# Side-chain swaps in a minibinder for enamine/imine deaminase

The target is enamine/imine deaminase.

Target sequence: MTVKRLHVEKRFSEIAISGNLVHLAGQLATDLDLDIKGQTQQTLDLIDRFLADAGTDKSHIMSVMIFLKDIENDYAGMNEVWDAWCSDIEALPRTCVEAKMYRPDVLVEMTVVAVLP

Starting binder sequence: GLRRLYNRVYNYLRRAFGIDDDELYRRVARILSRYARRSVELGEIDLQHVRRVLYKILNKAPTFEQAERVASMLEEYVERERRRRREGGGEEEE

In silico complex, binder last:
Amino acid sequence: MTVKRLHVEKRFSEIAISGNLVHLAGQLATDLDLDIKGQTQQTLDLIDRFLADAGTDKSHIMSVMIFLKDIENDYAGMNEVWDAWCSDIEALPRTCVEAKMYRPDVLVEMTVVAVLP
Amino acid sequence: GLRRLYNRVYNYLRRAFGIDDDELYRRVARILSRYARRSVELGEIDLQHVRRVLYKILNKAPTFEQAERVASMLEEYVERERRRRREGGGEEEE
């Protein structure tokens, strides 16, 4: 079984596909000046875009790992945006934990595993 | 300075991408110039981030050369600002 990669860069690929399994690299906001709600929205927008590029969508997500810089203060704001994003699908398996981010202005990062329809 | 970086990025994008929406180029230039300013402390520009900004806002995947060119402009700014801080004791240019 081979692995197809999309949006291949020097250090990473955004998408890997093998069989019906789709993996996204960790996604984070494009505008790091935004607060947790803004960064969460942009993160989810990128997830939607890359899932579409892979030929799938959020209704086919198998799991999400959510990393927060400051879970105590940002869990509620992140969930407000997350809940709206999920409002038209069945609830997804997810894990949400605190982590030291690769740079201090990243408030949220998400990794996604999905399947093709 | 920061305005010069903004103008360099903006002008390059206008030439490199054939999108008929000038506000998108301004938005990318603003986001990336602020990103570069915030990156002075770190001393490094993340090519992955540059590509994601270009892709998300312009709705068009940049070529490797396009992303590298933009990242190079940001890196030059970061290096110049770090040198100024070492040599000038933190003088700021507006």

All structures and binding changes described here come from a computational model that assesses predicted interfaces, and none is measured.

## 1. Aspartate 22 to glutamate

The first candidate swaps binder aspartate 22 to glutamate, at a helix 2 position with no stable target contact. With this swap, the running best (here the starting design) is predicted to be matched as a binder. Glu22 also stays clear of the target, so a longer side chain of the same charge probably has nothing to gain. The swap is dropped.

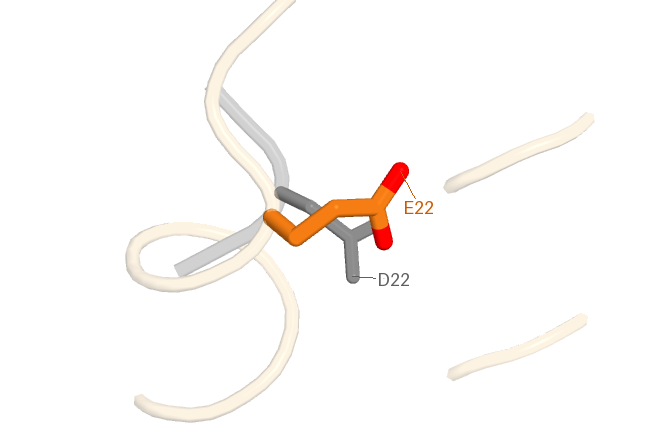
Binder aspartate 22 to glutamate, with no target residue near enough to draw; in close-ups the old side chain is gray, the new one orange and target residues blue. These views use one predicted model apiece and draw its polar contacts as dashes; only those that persist from model to model count as bonds in the text.

## 2. Asparagine 59 to glutamate

Binder Asn59, in the loop after helix 3, hydrogen bonds to target Arg49. Changing it to glutamate leaves predicted affinity about the same. Glu59 only grazes Arg49: opposite charges could pair here, but no salt bridge appears. Asn59 stays.

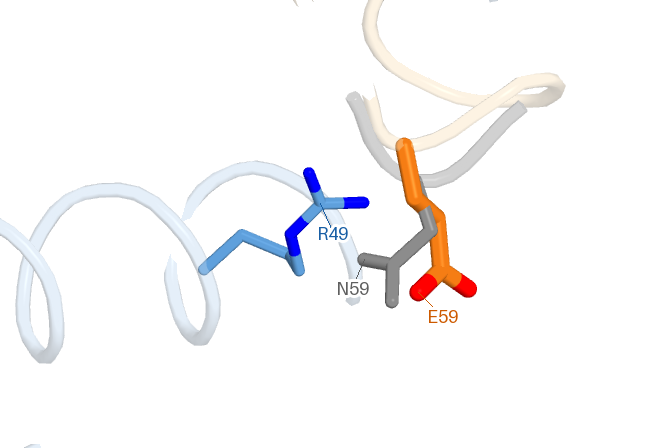
Binder asparagine 59 to glutamate, beside target Arg49.

## 3. Arginine 34 to leucine and tyrosine 55 to alanine

In binder helix 2, Arg34 forms a salt bridge with target Asp33. In helix 3, Tyr55 rests against target His7, Arg49 and Phe50 and hydrogen bonds to Asp53. The candidate with leucine and alanine in their places performs worse than the running best in the prediction.

The model cannot place it reliably, so its contacts are unknown. Losing the charge, the ring or both could be responsible, and neither swap is kept.

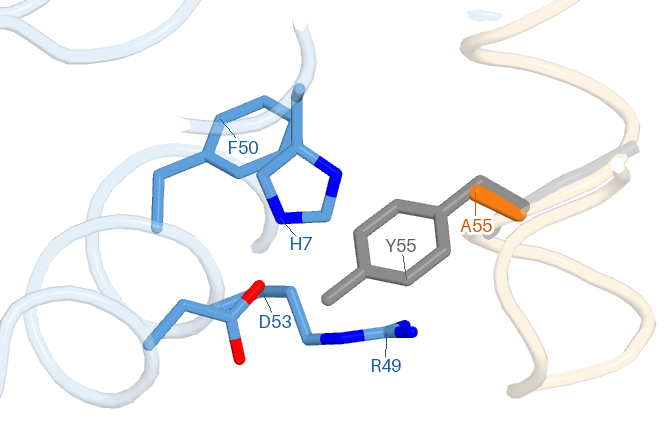
Binder tyrosine 55 to alanine, with target His7, Arg49, Phe50 and Asp53.

## 4. Isoleucine 31 to valine

Binder Ile31, in helix 2, lies against target Asp31 and becomes valine. Predicted binding strength seems level with the running best. Val31, one carbon smaller, just brushes target Thr30 and Asp31, which suggests that the extra carbon contributes little. The running best is unchanged.

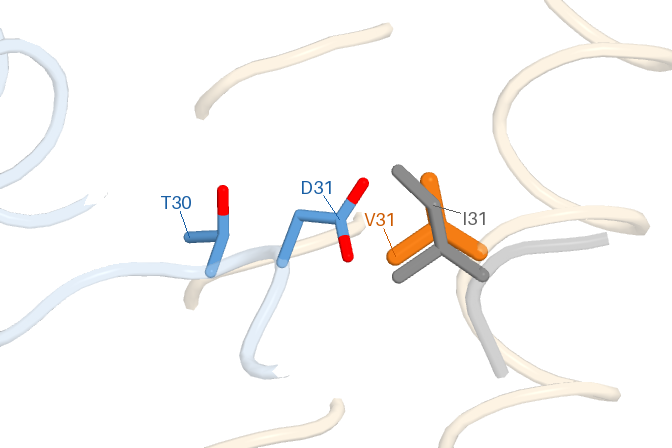
Binder isoleucine 31 to valine, near target Thr30 and Asp31.

## 5. Alanine 61 to tyrosine

This candidate swaps alanine 61 to tyrosine in the binder loop after helix 3, where the alanine makes no lasting target contact. Relative to the running best, it is predicted to bind better.

Tyr61 packs against target His7 and hydrogen bonds to Glu9. Binder Gln48 and Arg52 also gain packing on target Glu9 and Phe12 respectively, while binder Lys56 loses some of its own. The likely benefit is that a large ring reaches surface that a methyl group cannot. This becomes the running best.

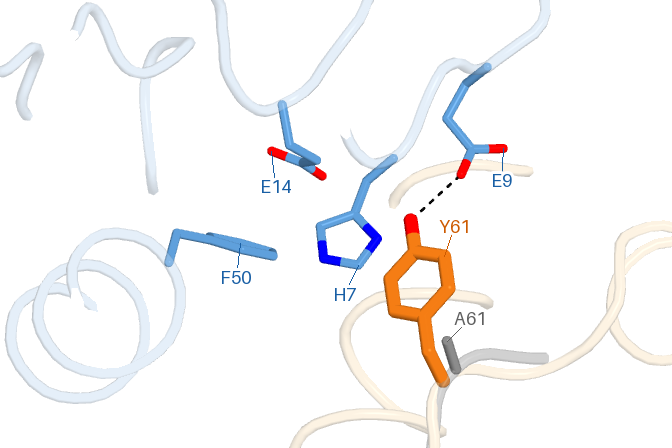
Binder alanine 61 to tyrosine, with target His7, Glu9, Glu14 and Phe50.

## 6. Arginine 34 to lysine

In the current model, binder Arg34 only skims target Asp33. If the swap to lysine goes ahead, the running best is expected to be matched. Lys34 packs against Asp33 and forms a salt bridge, but an added contact need not improve a design; perhaps water competes well for these charges. Arg34 stays.

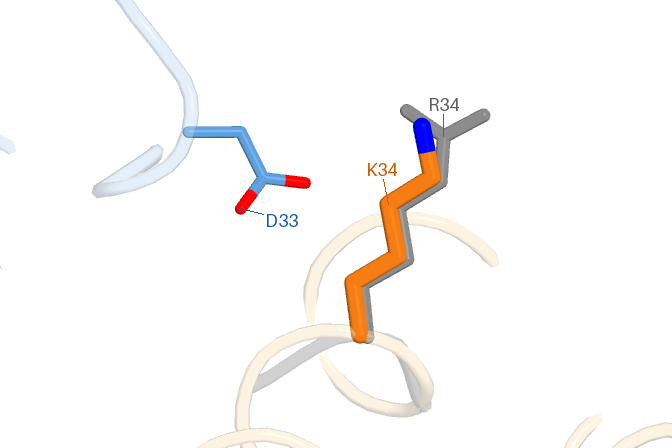
Binder arginine 34 to lysine, beside target Asp33.

## 7. Valine 53 to threonine

Binder Val53, in helix 3, sits against target Thr30. Changing it to threonine does not appreciably alter computed affinity. Thr53 keeps the same contact, and its hydroxyl gains no hydrogen bond to the target. Both side chains are small and branched, so shape may matter more than polarity here. Val53 stays.

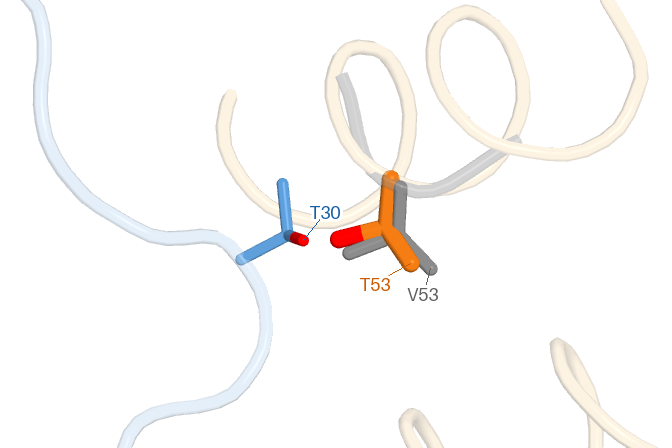
Binder valine 53 to threonine, against target Thr30.

## 8. Arginine 38 to phenylalanine

Binder Arg38, in helix 2, forms salt bridges with target Asp33 and Asp105, although it also lies near the like charge of target Arg103. The variant with phenylalanine here is predicted to perform far worse than the running best.

No reliable bound arrangement emerges. A neutral ring cannot pair with the aspartates, and that loss probably outweighs any relief of repulsion from Arg103. The swap is discarded.

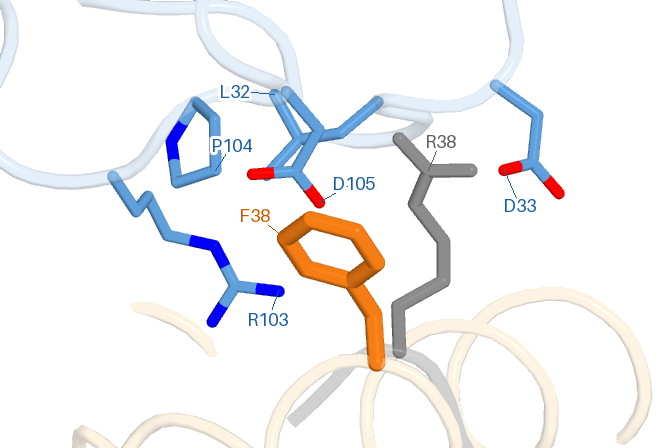
Binder arginine 38 to phenylalanine, with target Leu32, Asp33, Arg103, Pro104 and Asp105.

## 9. Histidine 49 to methionine

Binder His49, in helix 3, packs against target Thr30 and Leu32 and hydrogen bonds to the Thr30 backbone. With methionine in its place, modelled binding strength seems lower than for the running best.

Met49 preserves the packing but lacks the hydrogen bond, and binder Tyr35 loses touch with target Leu32. The site appears to need a polar group in the right place as well as bulk. His49 stays.

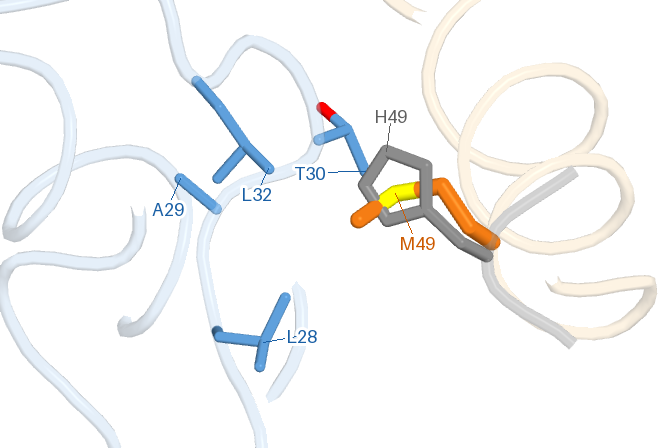
Binder histidine 49 to methionine, beside target Leu28, Ala29, Thr30 and Leu32.

## 10. Lysine 56 to tyrosine

Binder Lys56, in helix 3, lies against target Thr30 and Gln42 and forms a salt bridge with Asp45. Relative to the running best, the swap to tyrosine is expected to bind better.

Tyr56 covers target Thr30, Gln42, Asp45 and Leu46, hydrogen bonds to Asp45, and adds a backbone hydrogen bond with target Arg49. The ring probably fills this partly nonpolar patch better than a flexible chain, while the hydroxyl still gives the aspartate a partner. This becomes the running best.

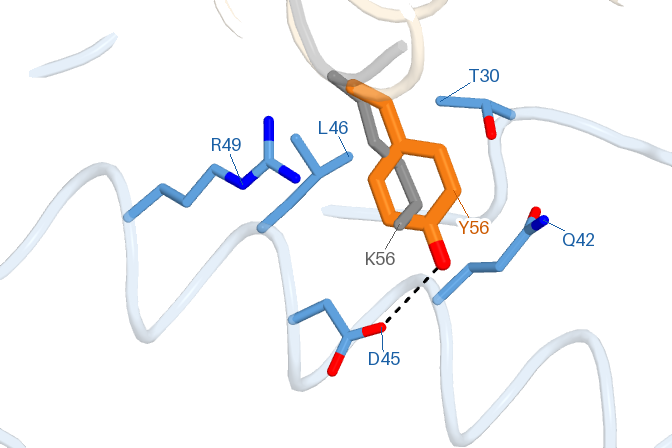
Binder lysine 56 to tyrosine, with target Thr30, Gln42, Asp45, Leu46 and Arg49.

## 11. Arginine 52 to glutamate and tyrosine 61 to phenylalanine

Binder Arg52, in helix 3, forms a salt bridge with target Glu14, hydrogen bonds to the Gly26 backbone and packs on Phe12 and Gln27. Binder Tyr61 contacts target His7 and Glu9. If the swaps to glutamate and phenylalanine go ahead, the running best is predicted to be by far the better binder.

Glu52 loses the arginine's contacts and brings a negative charge close to Glu14. Phe61 touches target His7 and Phe50 but cannot hydrogen bond to Glu9. Charge reversal is the more plausible cause, though the pair does not isolate it. Both are dropped.

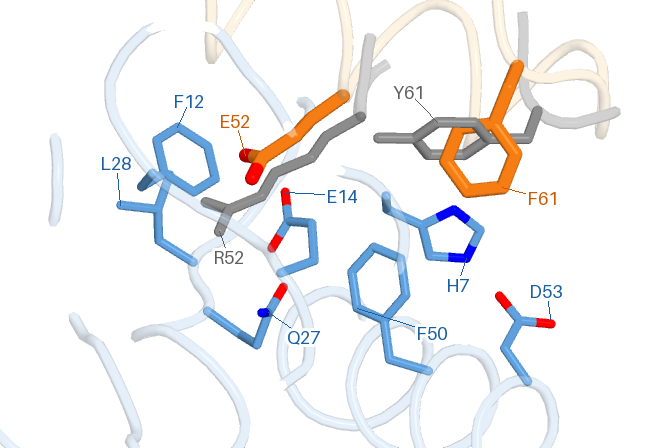
Binder arginine 52 to glutamate and tyrosine 61 to phenylalanine, with target residues including His7, Phe12, Glu14, Gln27 and Phe50.

## 12. Arginine 27 to tryptophan and histidine 49 to serine

Binder Arg27, in helix 2, hardly reaches target Gln42, while binder His49 holds target Thr30 and Leu32. Changing them to tryptophan and serine greatly decreases predicted affinity.

Trp27 finds no consistent contact, and Ser49 merely grazes target Tyr102. Binder Tyr35 also loses its packing on Leu32, and binder Asp46 its hydrogen bond to Tyr102. Serine seems too short to replace histidine, in line with the methionine result, but the tryptophan may share the blame. Neither is kept.

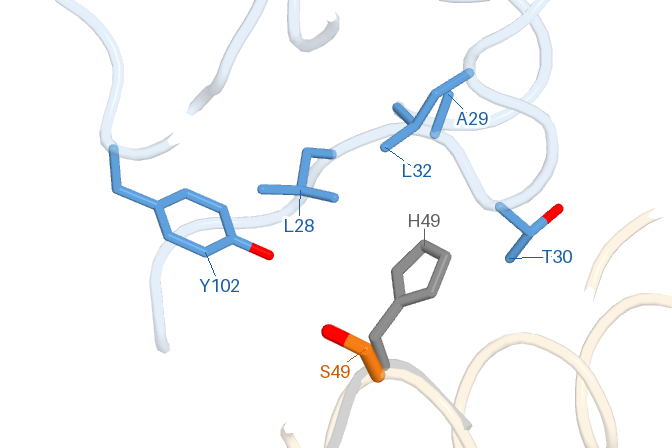
Binder histidine 49 to serine, with target Leu28, Ala29, Thr30, Leu32 and Tyr102.

## 13. Tyrosine 55 to arginine

Binder Tyr55 now packs on target Arg49 and Phe50, with a hydrogen bond to Asp53 and a backbone hydrogen bond with Arg49. In the model, the variant with arginine here performs worse than the running best.

Arg55 trades these contacts for packing and a hydrogen bond with target His7, and neighboring binder Tyr56 loses its links to target Gln42 and Arg49. The tyrosine probably helps seat this end of helix 3, which would also fit the earlier candidate containing Ala55. Tyr55 stays.

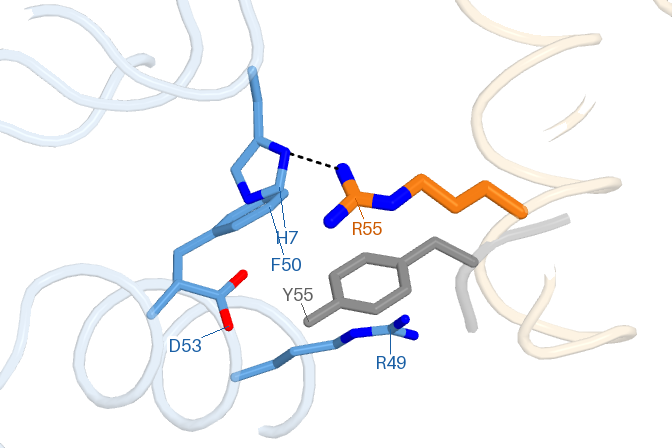
Binder tyrosine 55 to arginine, with target His7, Arg49, Phe50 and Asp53.

## 14. Tyrosine 56 to tryptophan

Binder Tyr56, spanning target Thr30, Gln42, Asp45 and Leu46, becomes tryptophan. Computed binding strength seems far lower than for the running best.

Trp56 packs on target Thr30, Asp45, Leu46 and Arg49, but the Gln42 contact and the hydrogen bonds with Asp45 and Arg49 disappear. The larger ring apparently cannot sit in a way that satisfies these polar partners. Tyr56 stays.

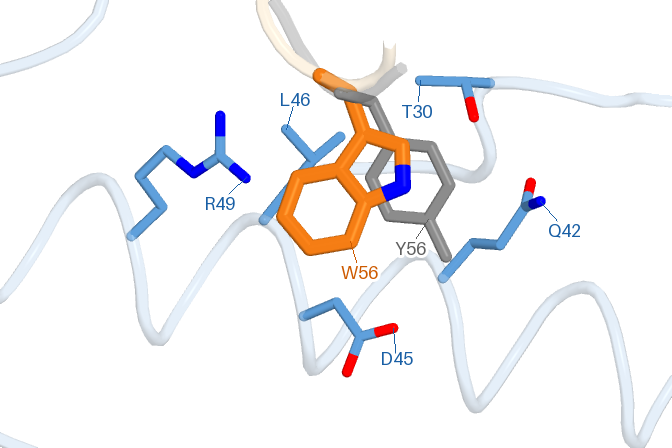
Binder tyrosine 56 to tryptophan, with target Thr30, Gln42, Asp45, Leu46 and Arg49.

## 15. Tyrosine 56 to phenylalanine and asparagine 59 to valine

Binder Tyr56 hydrogen bonds to target Asp45, and binder Asn59 to target Arg49. Relative to the running best, the candidate with phenylalanine and valine is predicted to bind worse.

Phe56 retains most of the packing and the backbone hydrogen bond, but loses target Gln42 and the bond to Asp45. Val59 scarcely meets Arg49. Since Glu59 gave up its bond without evident cost, the missing hydroxyl is the likelier cause, though this is not isolated. Both swaps are dropped.

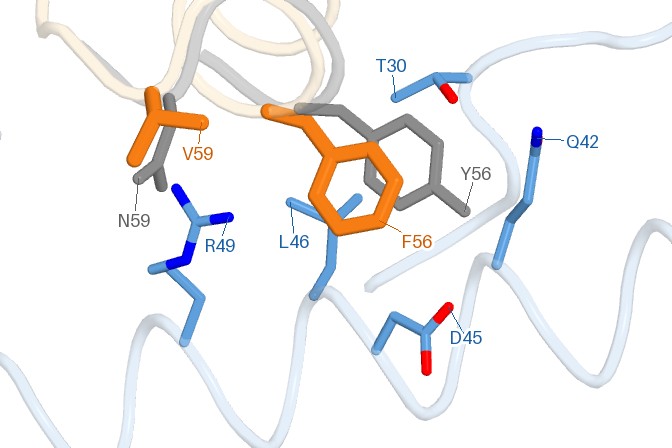
Binder tyrosine 56 to phenylalanine and asparagine 59 to valine, with target Thr30, Gln42, Asp45, Leu46 and Arg49.

## 16. Leucine 42 to phenylalanine and phenylalanine 64 to arginine

Binder Leu42, in the loop after helix 2, leans on target Arg103, and binder Phe64, in helix 4, just brushes target Glu9. If the swaps to phenylalanine and arginine go ahead, the running best is expected to be outperformed.

Phe42 spreads across target Arg103, Pro104 and Asp105, and Arg64 forms a salt bridge with Glu9, although binder Asp46 loses its hydrogen bond to target Tyr102. Broader packing, the new charge pair or both could explain the gain. Both swaps enter the running best.

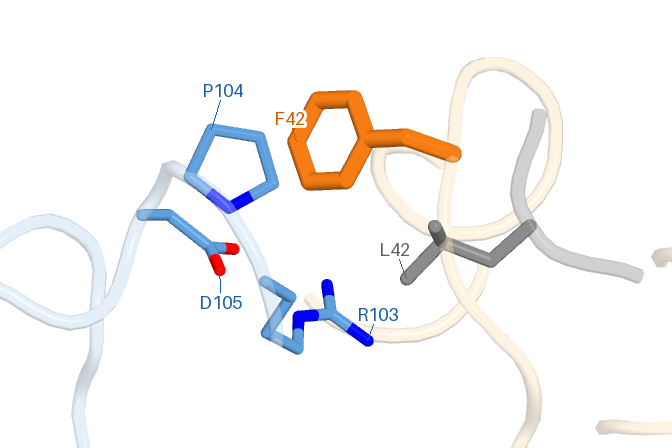
Binder leucine 42 to phenylalanine, against target Arg103, Pro104 and Asp105.

## 17. Glutamine 48 to leucine and tyrosine 56 to proline

Binder Gln48, in helix 3, packs on target Glu9, Phe12 and Glu14 and hydrogen bonds to Glu14. Binder Tyr56 covers the patch around target Asp45. Changing them to leucine and proline sharply decreases modelled affinity.

Leu48 keeps the packing without the hydrogen bond, and Pro56 touches only target Leu46. Binder Arg52 and Tyr55 lose contacts too. Proline removes the aromatic ring and may distort the helix, since it has no backbone NH, but the swaps' effects cannot be separated. Neither is kept.

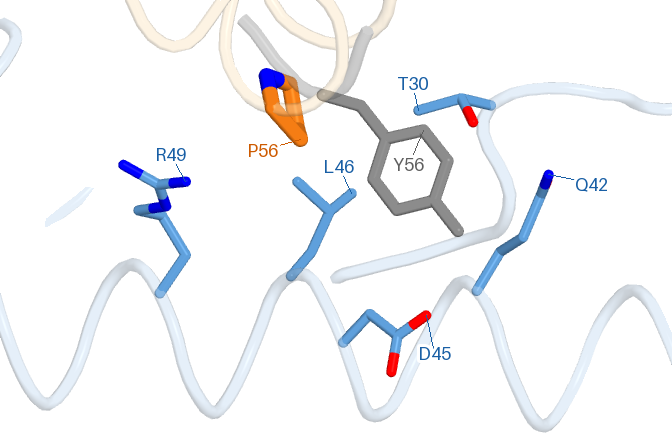
Binder tyrosine 56 to proline, with target Thr30, Gln42, Asp45, Leu46 and Arg49.

## 18. Phenylalanine 42 to tyrosine

Binder Phe42 lies across target Arg103, Pro104 and Asp105. The variant with tyrosine here is predicted to perform on par with the running best. Tyr42 covers the same residues and adds no hydrogen bond, so the ring seems to do the work in both. Phe42 stays.

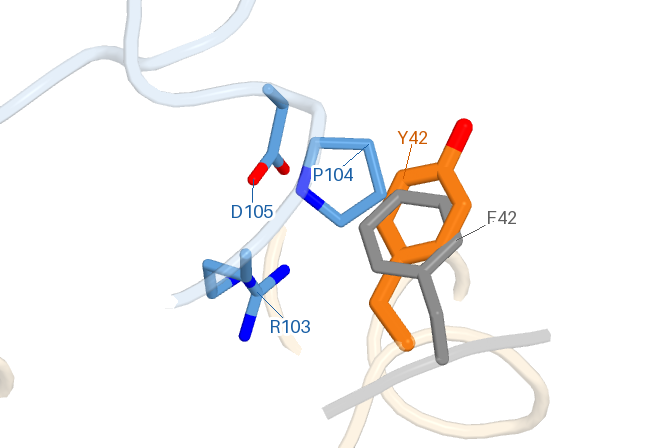
Binder phenylalanine 42 to tyrosine, against target Arg103, Pro104 and Asp105.

## 19. Isoleucine 31 to valine and arginine 51 to phenylalanine

Binder Ile31 touches target Asp31, and binder Arg51, in helix 3, packs on target Glu9 and forms a salt bridge with it. With valine and phenylalanine in their places, predicted binding strength seems higher than for the running best.

Val31 keeps its contact, while Phe51 packs on target Glu9 and Phe12. Binder Arg64 now packs on Glu9 as well as pairing with it, perhaps making Arg51's charge dispensable. The salt bridges from binder Arg34 to target Asp33 and from binder Glu44 to target Arg11 disappear. Val31 alone made no clear difference in an earlier background, so the new ring is the likelier source of the gain. Both swaps are kept.

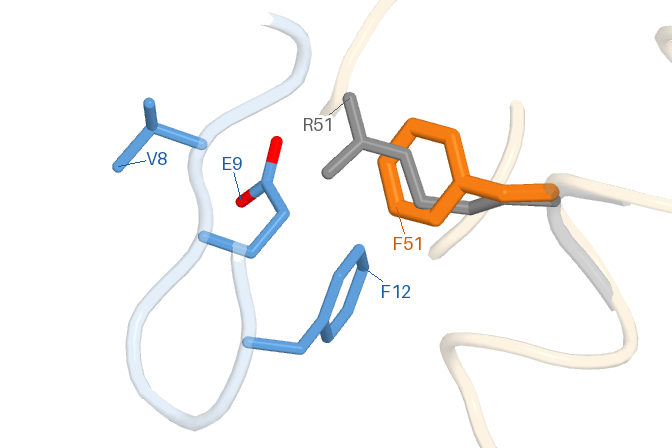
Binder arginine 51 to phenylalanine, with target Val8, Glu9 and Phe12.

## The resulting design

Candidate 19 is the best overall, carrying Val31, Phe42, Phe51, Tyr56, Tyr61 and Arg64. It is predicted to bind far better than the starting design, and its interface is modelled with confidence.

Final binder sequence: GLRRLYNRVYNYLRRAFGIDDDELYRRVARVLSRYARRSVEFGEIDLQHVFRVLYYILNKYPTREQAERVASMLEEYVERERRRRREGGGEEEE

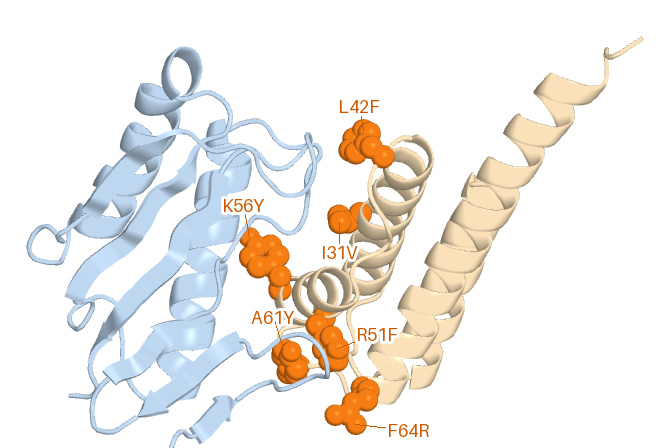
The whole final complex, with the target pale blue, the binder pale orange and side chains that differ from the start shown as orange spheres.

## What this target wants from a binder

The predictions favor a binder helix 3 whose side chains combine packing with hydrogen bonding: His49 at target Thr30 and Leu32, Arg52 at target Glu14 and Gly26, Tyr55 at target Arg49, Phe50 and Asp53, and Tyr56 at target Asp45 and Leu46. On helix 2, they favor Arg38 between target Asp33 and Asp105.

Around this core, they favor aromatic rings: tyrosine at binder position 61 against target His7, phenylalanine or tyrosine at 42 against target Arg103 and Pro104, and phenylalanine at 51 against target Phe12, with binder Arg64 pairing with target Glu9. Support for positions 42, 51 and 64 comes from paired swaps. Binder positions 22, 31, 34, 53 and 59 tolerate the modest changes tried singly.

The predictions argue against removing the positive charge at binder position 38 or reversing it at 52, replacing His49 or Tyr55, and putting tryptophan, proline or probably even phenylalanine at 56.